Q: What is the target, and where does the binder sit?

A: It is gacX, a Rho GTPase-activating protein from Dictyostelium discoideum. The binder, an antibody Fv, covers a patch of loops and helices rich in charged side chains. All structures and outcomes here are computed estimates that await experimental testing.

Q: Here is the target sequence: STVEEVNIPLFLHNGFKYIIQHGLGIEGIFRIAGTKDKVKQLQMQLDKGENIDYDASKVDPVDLADLMKIYFRELPDCLLQSDQYDHFISLLTLDRLGQIQKLRELVSSLRPENREMLKQLIWFLGRIAVNSTTNKMSEENLGLVWGPNLLWKGGKAVSTTDMMELMAGAGKIKLIVTLLIEEQEHVF

And here is the starting Fv: VH: QVQLVQSGAEVKKPGASVKVSCKASGYTFTSYYMHWVRQAPGQGLEWMGFISPSDSYDHYNEKFKGKATMTSDTSASTAYMELSSLRSDDTAVYYCARGYDISDAWFDYWGQGTTVTVSS VL: DIVMTQSPSTLSASVGDRVTITCKADENIDSYLAWYQQKPGKAPKLLISDASKLQSGVPSRFSGSGSGTEFTLTISSLQPDDFATYFCQQYDSIPITFGQGTKLEIK

Folding the sequences together gives this model.
Amino acid sequence: STVEEVNIPLFLHNGFKYIIQHGLGIEGIFRIAGTKDKVKQLQMQLDKGENIDYDASKVDPVDLADLMKIYFRELPDCLLQSDQYDHFISLLTLDRLGQIQKLRELVSSLRPENREMLKQLIWFLGRIAVNSTTNKMSEENLGLVWGPNLLWKGGKAVSTTDMMELMAGAGKIKLIVTLLIEEQEHVF
Amino acid sequence: QVQLVQSGAEVKKPGASVKVSCKASGYTFTSYYMHWVRQAPGQGLEWMGFISPSDSYDHYNEKFKGKATMTSDTSASTAYMELSSLRSDDTAVYYCARGYDISDAWFDYWGQGTTVTVSS
Amino acid sequence: DIVMTQSPSTLSASVGDRVTITCKADENIDSYLAWYQQKPGKAPKLLISDASKLQSGVPSRFSGSGSGTEFTLTISSLQPDDFATYFCQQYDSIPITFGQGTKLEIK
Repeated sequence: STVEEVNIPLFLHNGFKYIIQHGLGIEGIFRIAGTKDKVKQLQMQLDKGENIDYDASKVDPVDLADLMKIYFRELPDCLLQSDQYDHFISLLTLDRLGQIQKLRELVSSLRPENREMLKQLIWFLGRIAVNSTTNKMSEENLGLVWGPNLLWKGGKAVSTTDMMELMAGAGKIKLIVTLLIEEQEHVF
Repeated sequence: QVQLVQSGAEVKKPGASVKVSCKASGYTFTSYYMHWVRQAPGQGLEWMGFISPSDSYDHYNEKFKGKATMTSDTSASTAYMELSSLRSDDTAVYYCARGYDISDAWFDYWGQGTTVTVSS
Repeated sequence: DIVMTQSPSTLSASVGDRVTITCKADENIDSYLAWYQQKPGKAPKLLISDASKLQSGVPSRFSGSGSGTEFTLTISSLQPDDFATYFCQQYDSIPITFGQGTKLEIK
């Protein structure tokens, strides 16, 4: 029964587990930068299809956190699907209950693989936020950091920050991701 | 056009505190990180930490935890650094410096510096 | 913490000279290195990022090279305005650290 529960890339599944075990108490996890050359080395391993044993390699959870963000940012299309950008942004015109209902509808309309990955990611981010008194990463802080990695307009994988026009909505995207984390029991 | 203007020089006695300001203009204050760097007389540069104005997230070099407190006021486009329990070895020039992204933490614009002198 | 060591500590040169300043990291930092110029009583000024990327408005006589643990800043033909102290800075990992500086003096 447990074998059928994993429907996301293995490195993410194992990475969530590793950070839950070693990273929940790390101040600024996902917010502070990892060591850039070490993150680059991990990314090269992942790109070659190598299985990364995080415990054996003594991977710094902050480096793994950066690797995860890079993975989502480099997807061919963003996880929340760029053609849904205006729909996600428009939900912010509704009251809280309307926002939750609209968010549930939008999430249910995602491709199944994207919806499953989002569900597990949001569950994982919730685990970090519960420990925010120690790690300083509230739902809103996580929303700010994860927003640009999960939703953008235009469809292309973003490899540069020159897309500042698309990031002009960063405050709105932050609110959407914050809502996903806060209301996950009603949305998934 | 980007400009960082810091508050004036301060002379303090040991045990006092000081709050240095850094007023930013010519860019969107909440789109960048504000770092603080100190330079003791005749010495090199030491990174102290940063404040993120967009969400008020502060982070410190371990050496300065408990010594420095970094804050910002987005309505005034101003970053602040407070130094507590001053000692003579806190005598230095303190700079604010703008960083684009925490992962690309090179500093493209700097304030003019604020000299803090701690003497009895 | 990554220790950045510059050499030489002081360099005397004449206008028109080609000068080279080196910066060594005690750990691999790939290309995550910046160079700054600082004149007496003034804030540092960014010259180069990514080891070799010249910043806008910086004269082309400045260039940077290197990767891994060893980096150089070169001024191809020294001008009077170039007499200053130069610092390297790594941004591979936190805490951000600087070299101790190289003072370039007129001969």

How are residues named?

A: Binder residues carry HC or LC, for heavy or light chain; the rest belong to the target. Numbering is sequential along each chain, following no antibody scheme. Each step modifies the reference, the best design so far.

Q: If HC Asp58Glu is made, is the predicted binder stronger or weaker?

A: Much weaker, so the start remains the reference. HC Asp58, in CDR-H2, holds target Lys136 through a salt bridge and a backbone hydrogen bond. Glutamate keeps the charge but adds a methylene, and no reliable pose emerges. That suggests reach matters here as well as charge.

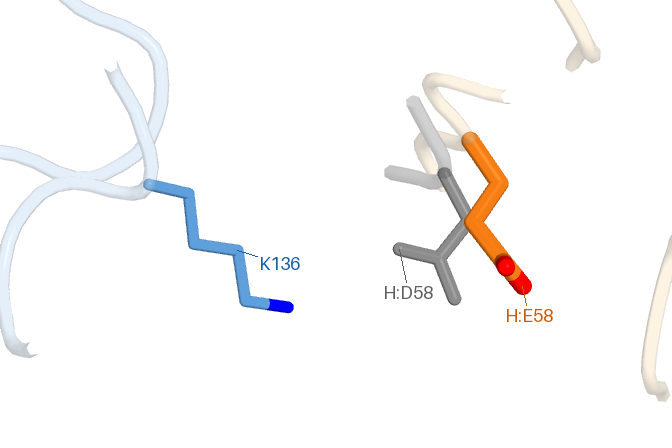
HC Asp58Glu beside target Lys136, with the old side chain gray, the new one orange and the target blue. The close-ups each come from a single predicted structure, whose polar contacts are dashed; the text follows the consensus of the predictions, so the two can differ.

Q: How does HC Asp58Ser + LC Asp30Asn rate for predicted affinity: positive, negative or null?

A: Strongly negative, most likely, and the pair is dropped. LC Asp30, in CDR-L1, forms a salt bridge with target Lys40, so both swaps remove a charge that pairs with a lysine. The variant cannot be placed with confidence, and neither swap can be blamed alone.

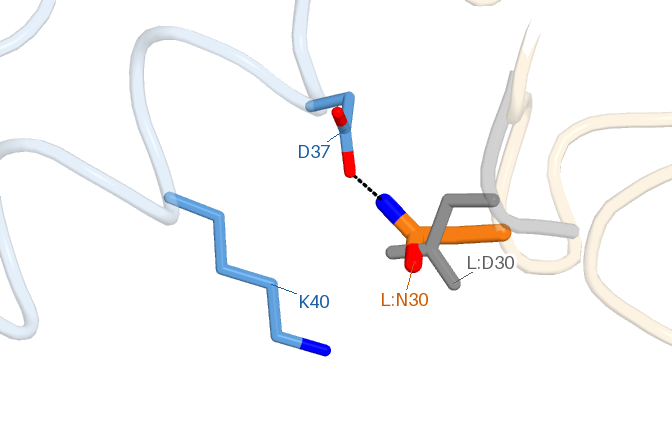
LC Asp30Asn with target Asp37 and Lys40.

Q: Does HC Ser103Trp gain or lose modelled affinity against the reference?

A: Neither; it is about level, and the reference stands. HC Ser103, in CDR-H3, makes a backbone hydrogen bond to target Lys36. Tryptophan keeps it and lies against Ala33, Lys36 and Asp66. Among other shifts, LC Tyr91 gains a backbone bond to Lys36 while HC Asp104 loses its salt bridge there, so gains and losses may cancel.

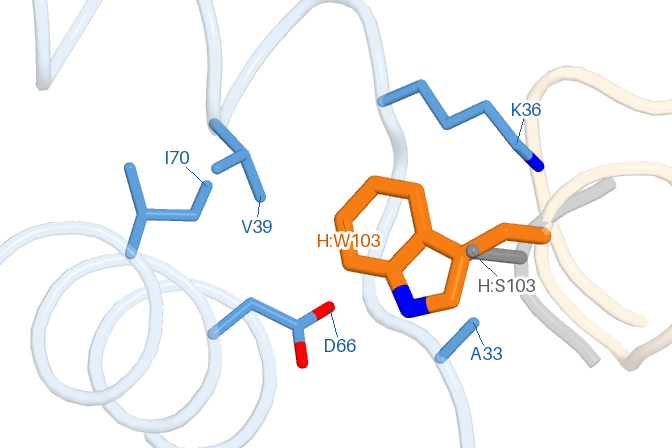
HC Ser103Trp among target Ala33, Lys36, Val39, Asp66 and Ile70.

Q: In what direction, if any, is HC Asp58Ser + LC Asp30Ser expected to move binding?

A: Sharply downward, so neither swap is kept. Serine can form hydrogen bonds but cannot replace the salt bridges to target Lys136 and Lys40. Their loss is a plausible cause, though there is no dependable structure to inspect.

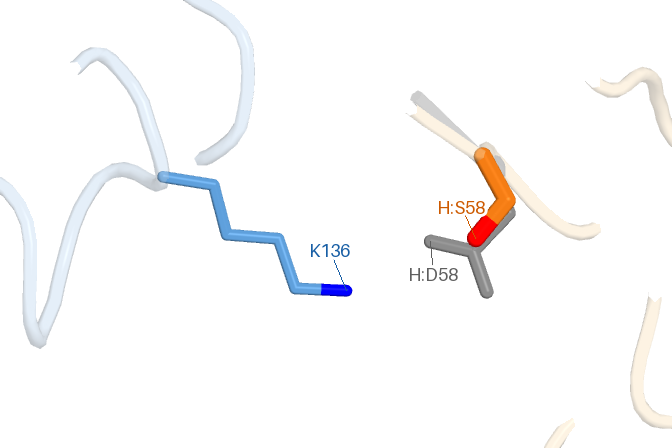
HC Asp58Ser beside target Lys136.

Q: Would you expect HC Asp58Ser + LC Asp30Ser + LC Ser93Gly to bind more strongly or more weakly?

A: Far more weakly, by prediction, leaving the reference unchanged. Besides removing those charges, it deletes the CDR-L3 side chain that rests on target Thr35. The pose is uncertain, and since the other swaps already fare badly together, glycine's own effect is unknown.

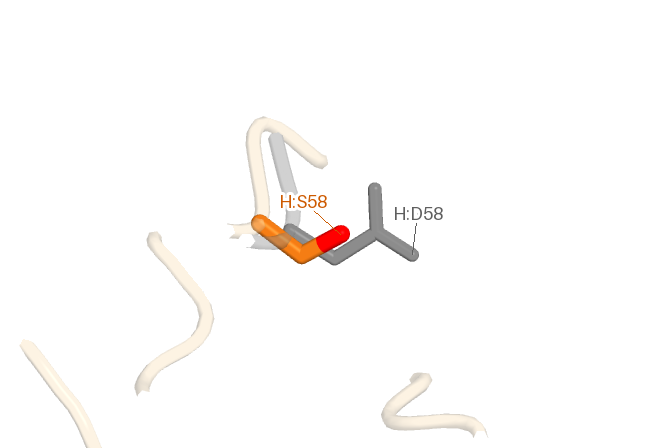
HC Asp58Ser, with the old binder laid onto the new pose.

Q: Rate HC Ser103Tyr for computed affinity: positive, negative or null?

A: Positive, most likely, and it becomes the reference. Like tryptophan, tyrosine keeps serine's backbone bond and covers target Ala33, Lys36 and Asp66, with the same trade of the HC Asp104 bridge for the LC Tyr91 bond. It also hydrogen-bonds to Asp66 and Lys69. Its hydroxyl, able to both donate and accept, probably supplies what ring packing alone does not.

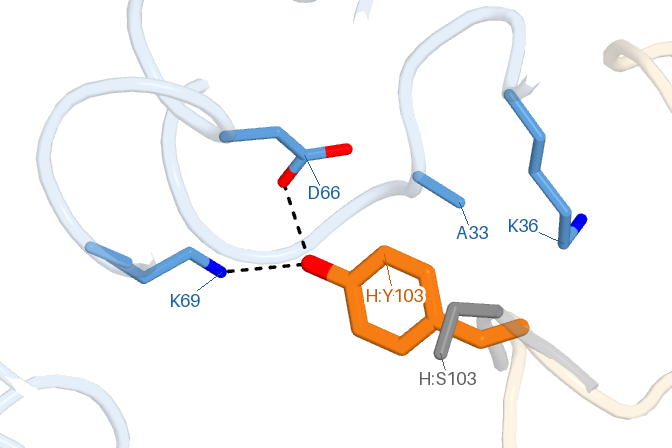
HC Ser103Tyr with target Ala33, Lys36, Asp66 and Lys69.

Q: Does LC Asp92Asn gain or lose affinity against this reference?

A: It gains predicted affinity and is carried forward. LC Asp92, in CDR-L3, bonds to the target backbone at Lys36 and Asp37, but puts its negative charge near that of Asp37. Asparagine, similar in size but neutral, retains backbone bonds to both and adds a hydrogen bond to the Asp37 side chain. LC Asn28 also bonds to Asp37, and LC Asp30 settles against it. Relief of repulsion is the likely explanation.

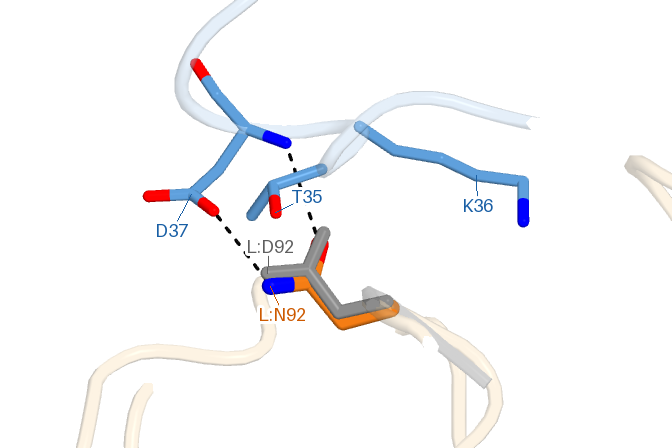
LC Asp92Asn with target Thr35, Lys36 and Asp37.

Q: Which way, if at all, does LC Ser93Tyr move modelled binding?

A: Steeply downward, and it is discarded. The small serine fits against target Thr35, where a ring may have no room. With no trustworthy pose for the variant, crowding remains an inference.

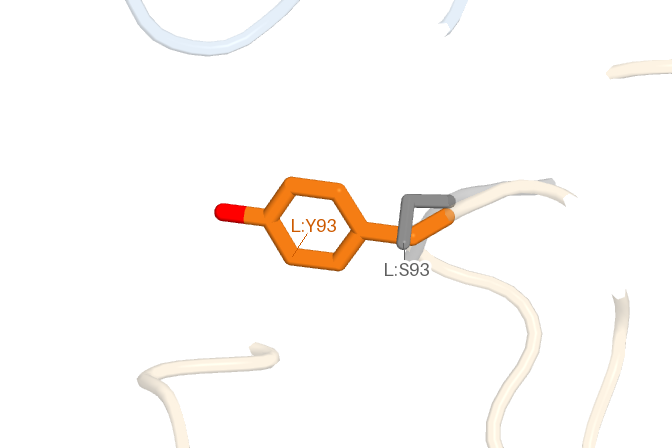
LC Ser93Tyr, with the old binder superimposed on the new pose.

Q: With HC Ser52Asp, is the predicted binder stronger or weaker?

A: Stronger, making this the reference. In CDR-H2, serine's hydrogen bond to target Arg31 becomes a salt bridge, alongside the one from HC Asp55. Arginine's broad guanidinium group can engage both carboxylates. That apparently outweighs the hydrogen bonds lost from HC Tyr33 to Arg31 and from HC Asp55 to Asn141.

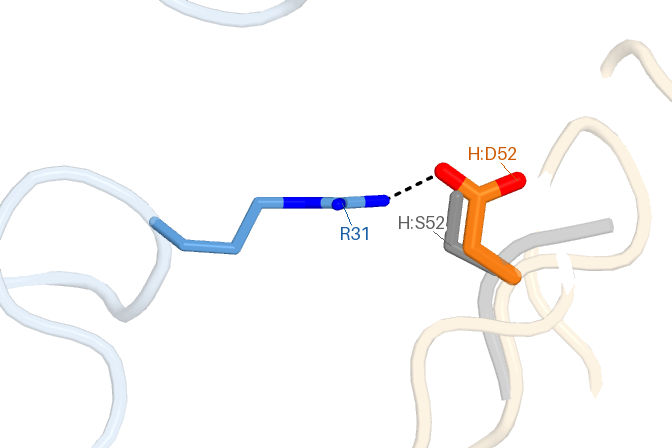
HC Ser52Asp beside target Arg31.

Q: On this updated reference, is LC Ser93Tyr positive, negative or null for expected affinity?

A: Strongly negative, most likely, so serine stays. Replacing its contact with target Thr35 again leaves no convincing pose. The same result on both backgrounds points to a local problem with tyrosine.

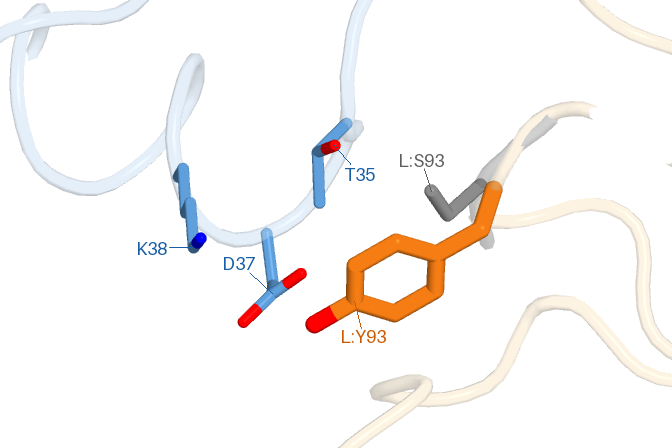
LC Ser93Tyr with target Thr35, Asp37 and Lys38.

Q: Does HC Phe50Tyr gain or lose affinity?

A: Neither; predicted affinity is roughly conserved, and the swap is not adopted. HC Phe50, in CDR-H2, has no consistent target contact, and tyrosine only grazes Arg31 and Ile32. Changes elsewhere seem to balance: HC Ser31 meets target Met167 and HC Asp104 regains its bridge, while HC Ile102 loses packing on Ile32 and HC Tyr103 on Lys36.

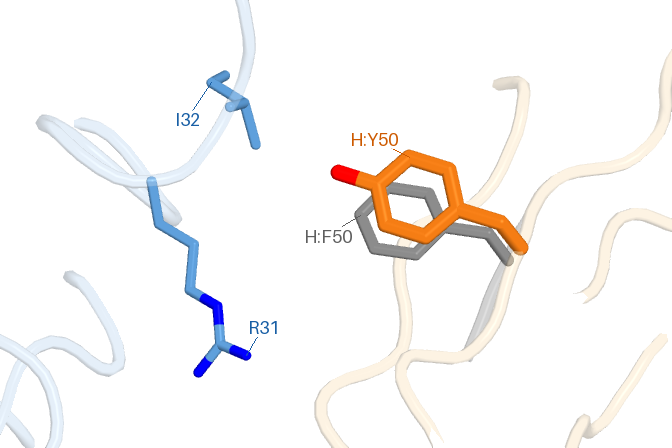
HC Phe50Tyr with target Arg31 and Ile32.

Q: In what direction, if any, does HC Phe50Trp shift computed binding?

A: Upward, and it joins the reference. Tryptophan also just brushes target Arg31 and Ile32, so its direct contacts do not explain the gain. However, HC Tyr57 gains a hydrogen bond to the Lys136 backbone and packing against Met137 and Asn141. The larger ring may act indirectly, by adjusting how CDR-H2 sits.

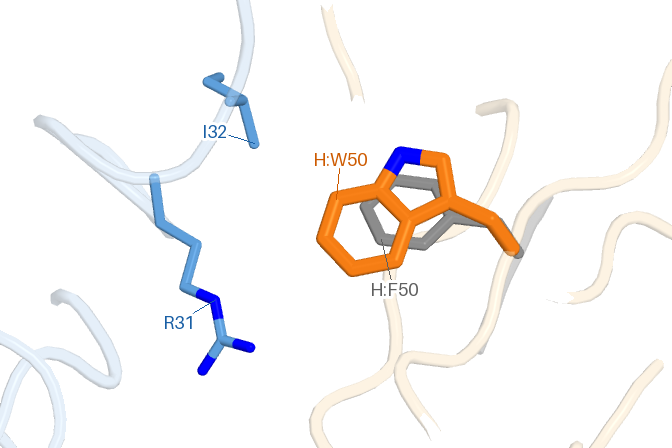
HC Phe50Trp with target Arg31 and Ile32.

Q: If HC His59Ser is made, do you expect a stronger or weaker binder?

A: Neither; the prediction is comparable, and histidine stays. HC His59, in CDR-H2, leans on target Ile32, which serine scarcely reaches. LC Ile94 shifts from Ile32 to Ala33, LC Asn92 gains a bond to the Lys36 backbone, and HC Tyr57 loses its bond to the Lys136 backbone. The histidine contact appears dispensable.

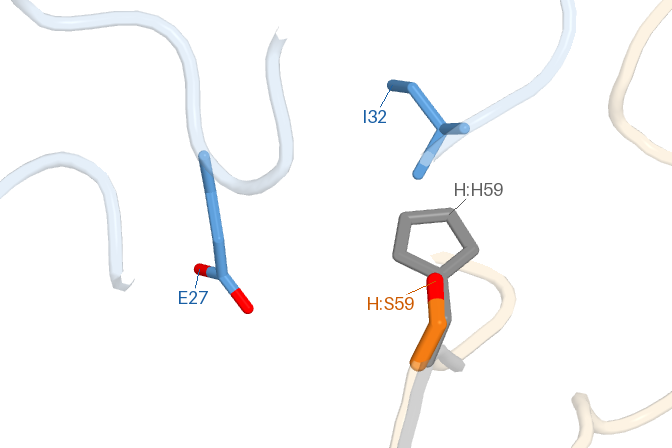
HC His59Ser with target Glu27 and Ile32.

Q: How does HC His59Val rate for modelled affinity?

A: Null, most likely, so the reference holds. Valine takes over histidine's packing against target Ile32, while LC Ile94 loses its own. A hydrophobic side chain here brings no evident advantage.

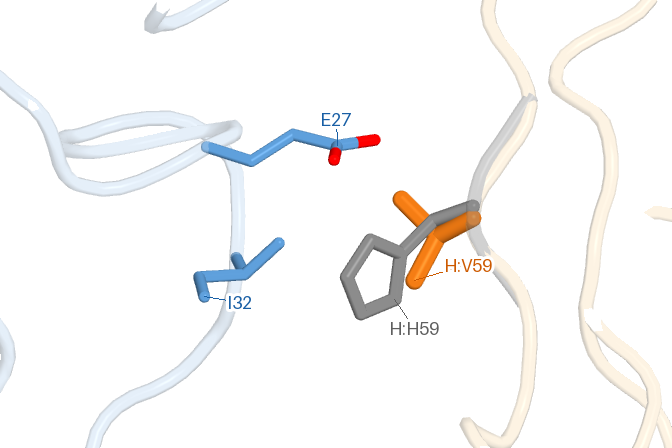
HC His59Val with target Glu27 and Ile32.

Q: Which design ranks best overall?

A: The one carrying HC Phe50Trp + HC Ser52Asp + HC Ser103Tyr + LC Asp92Asn. It is predicted to bind far better than the start, with a confidently modelled interface.

Its sequence is: VH: QVQLVQSGAEVKKPGASVKVSCKASGYTFTSYYMHWVRQAPGQGLEWMGWIDPSDSYDHYNEKFKGKATMTSDTSASTAYMELSSLRSDDTAVYYCARGYDIYDAWFDYWGQGTTVTVSS VL: DIVMTQSPSTLSASVGDRVTITCKADENIDSYLAWYQQKPGKAPKLLISDASKLQSGVPSRFSGSGSGTEFTLTISSLQPDDFATYFCQQYNSIPITFGQGTKLEIK

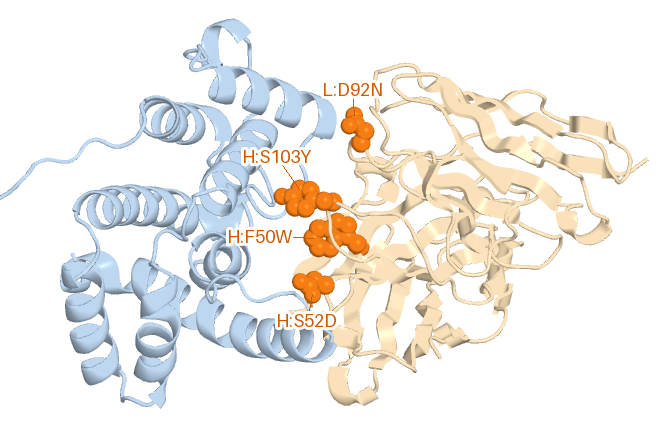
The whole final complex, with the target pale blue, the binder pale orange and side chains that differ from the start as orange spheres.

Q: What does this target want from a binder?

A: The predictions favor aspartates facing its basic residues: HC 52 and HC 55 at Arg31, HC 58 at Lys136, and LC 30 at Lys40, although HC 55 is never varied and LC 30 never alone. Beside the acidic Asp37, they prefer a neutral amide at LC 92.

They also favor tyrosine at HC 103, combining packing with hydrogen bonds to Asp66 and Lys69, and tryptophan at HC 50, perhaps for helping HC Tyr57 lie against the target. HC 59 tolerates histidine, serine or valine. They argue against lengthening HC Asp58, neutralizing it together with LC Asp30, placing a negative charge at LC 92, or putting a bulky tyrosine at LC 93, where serine fits against Thr35.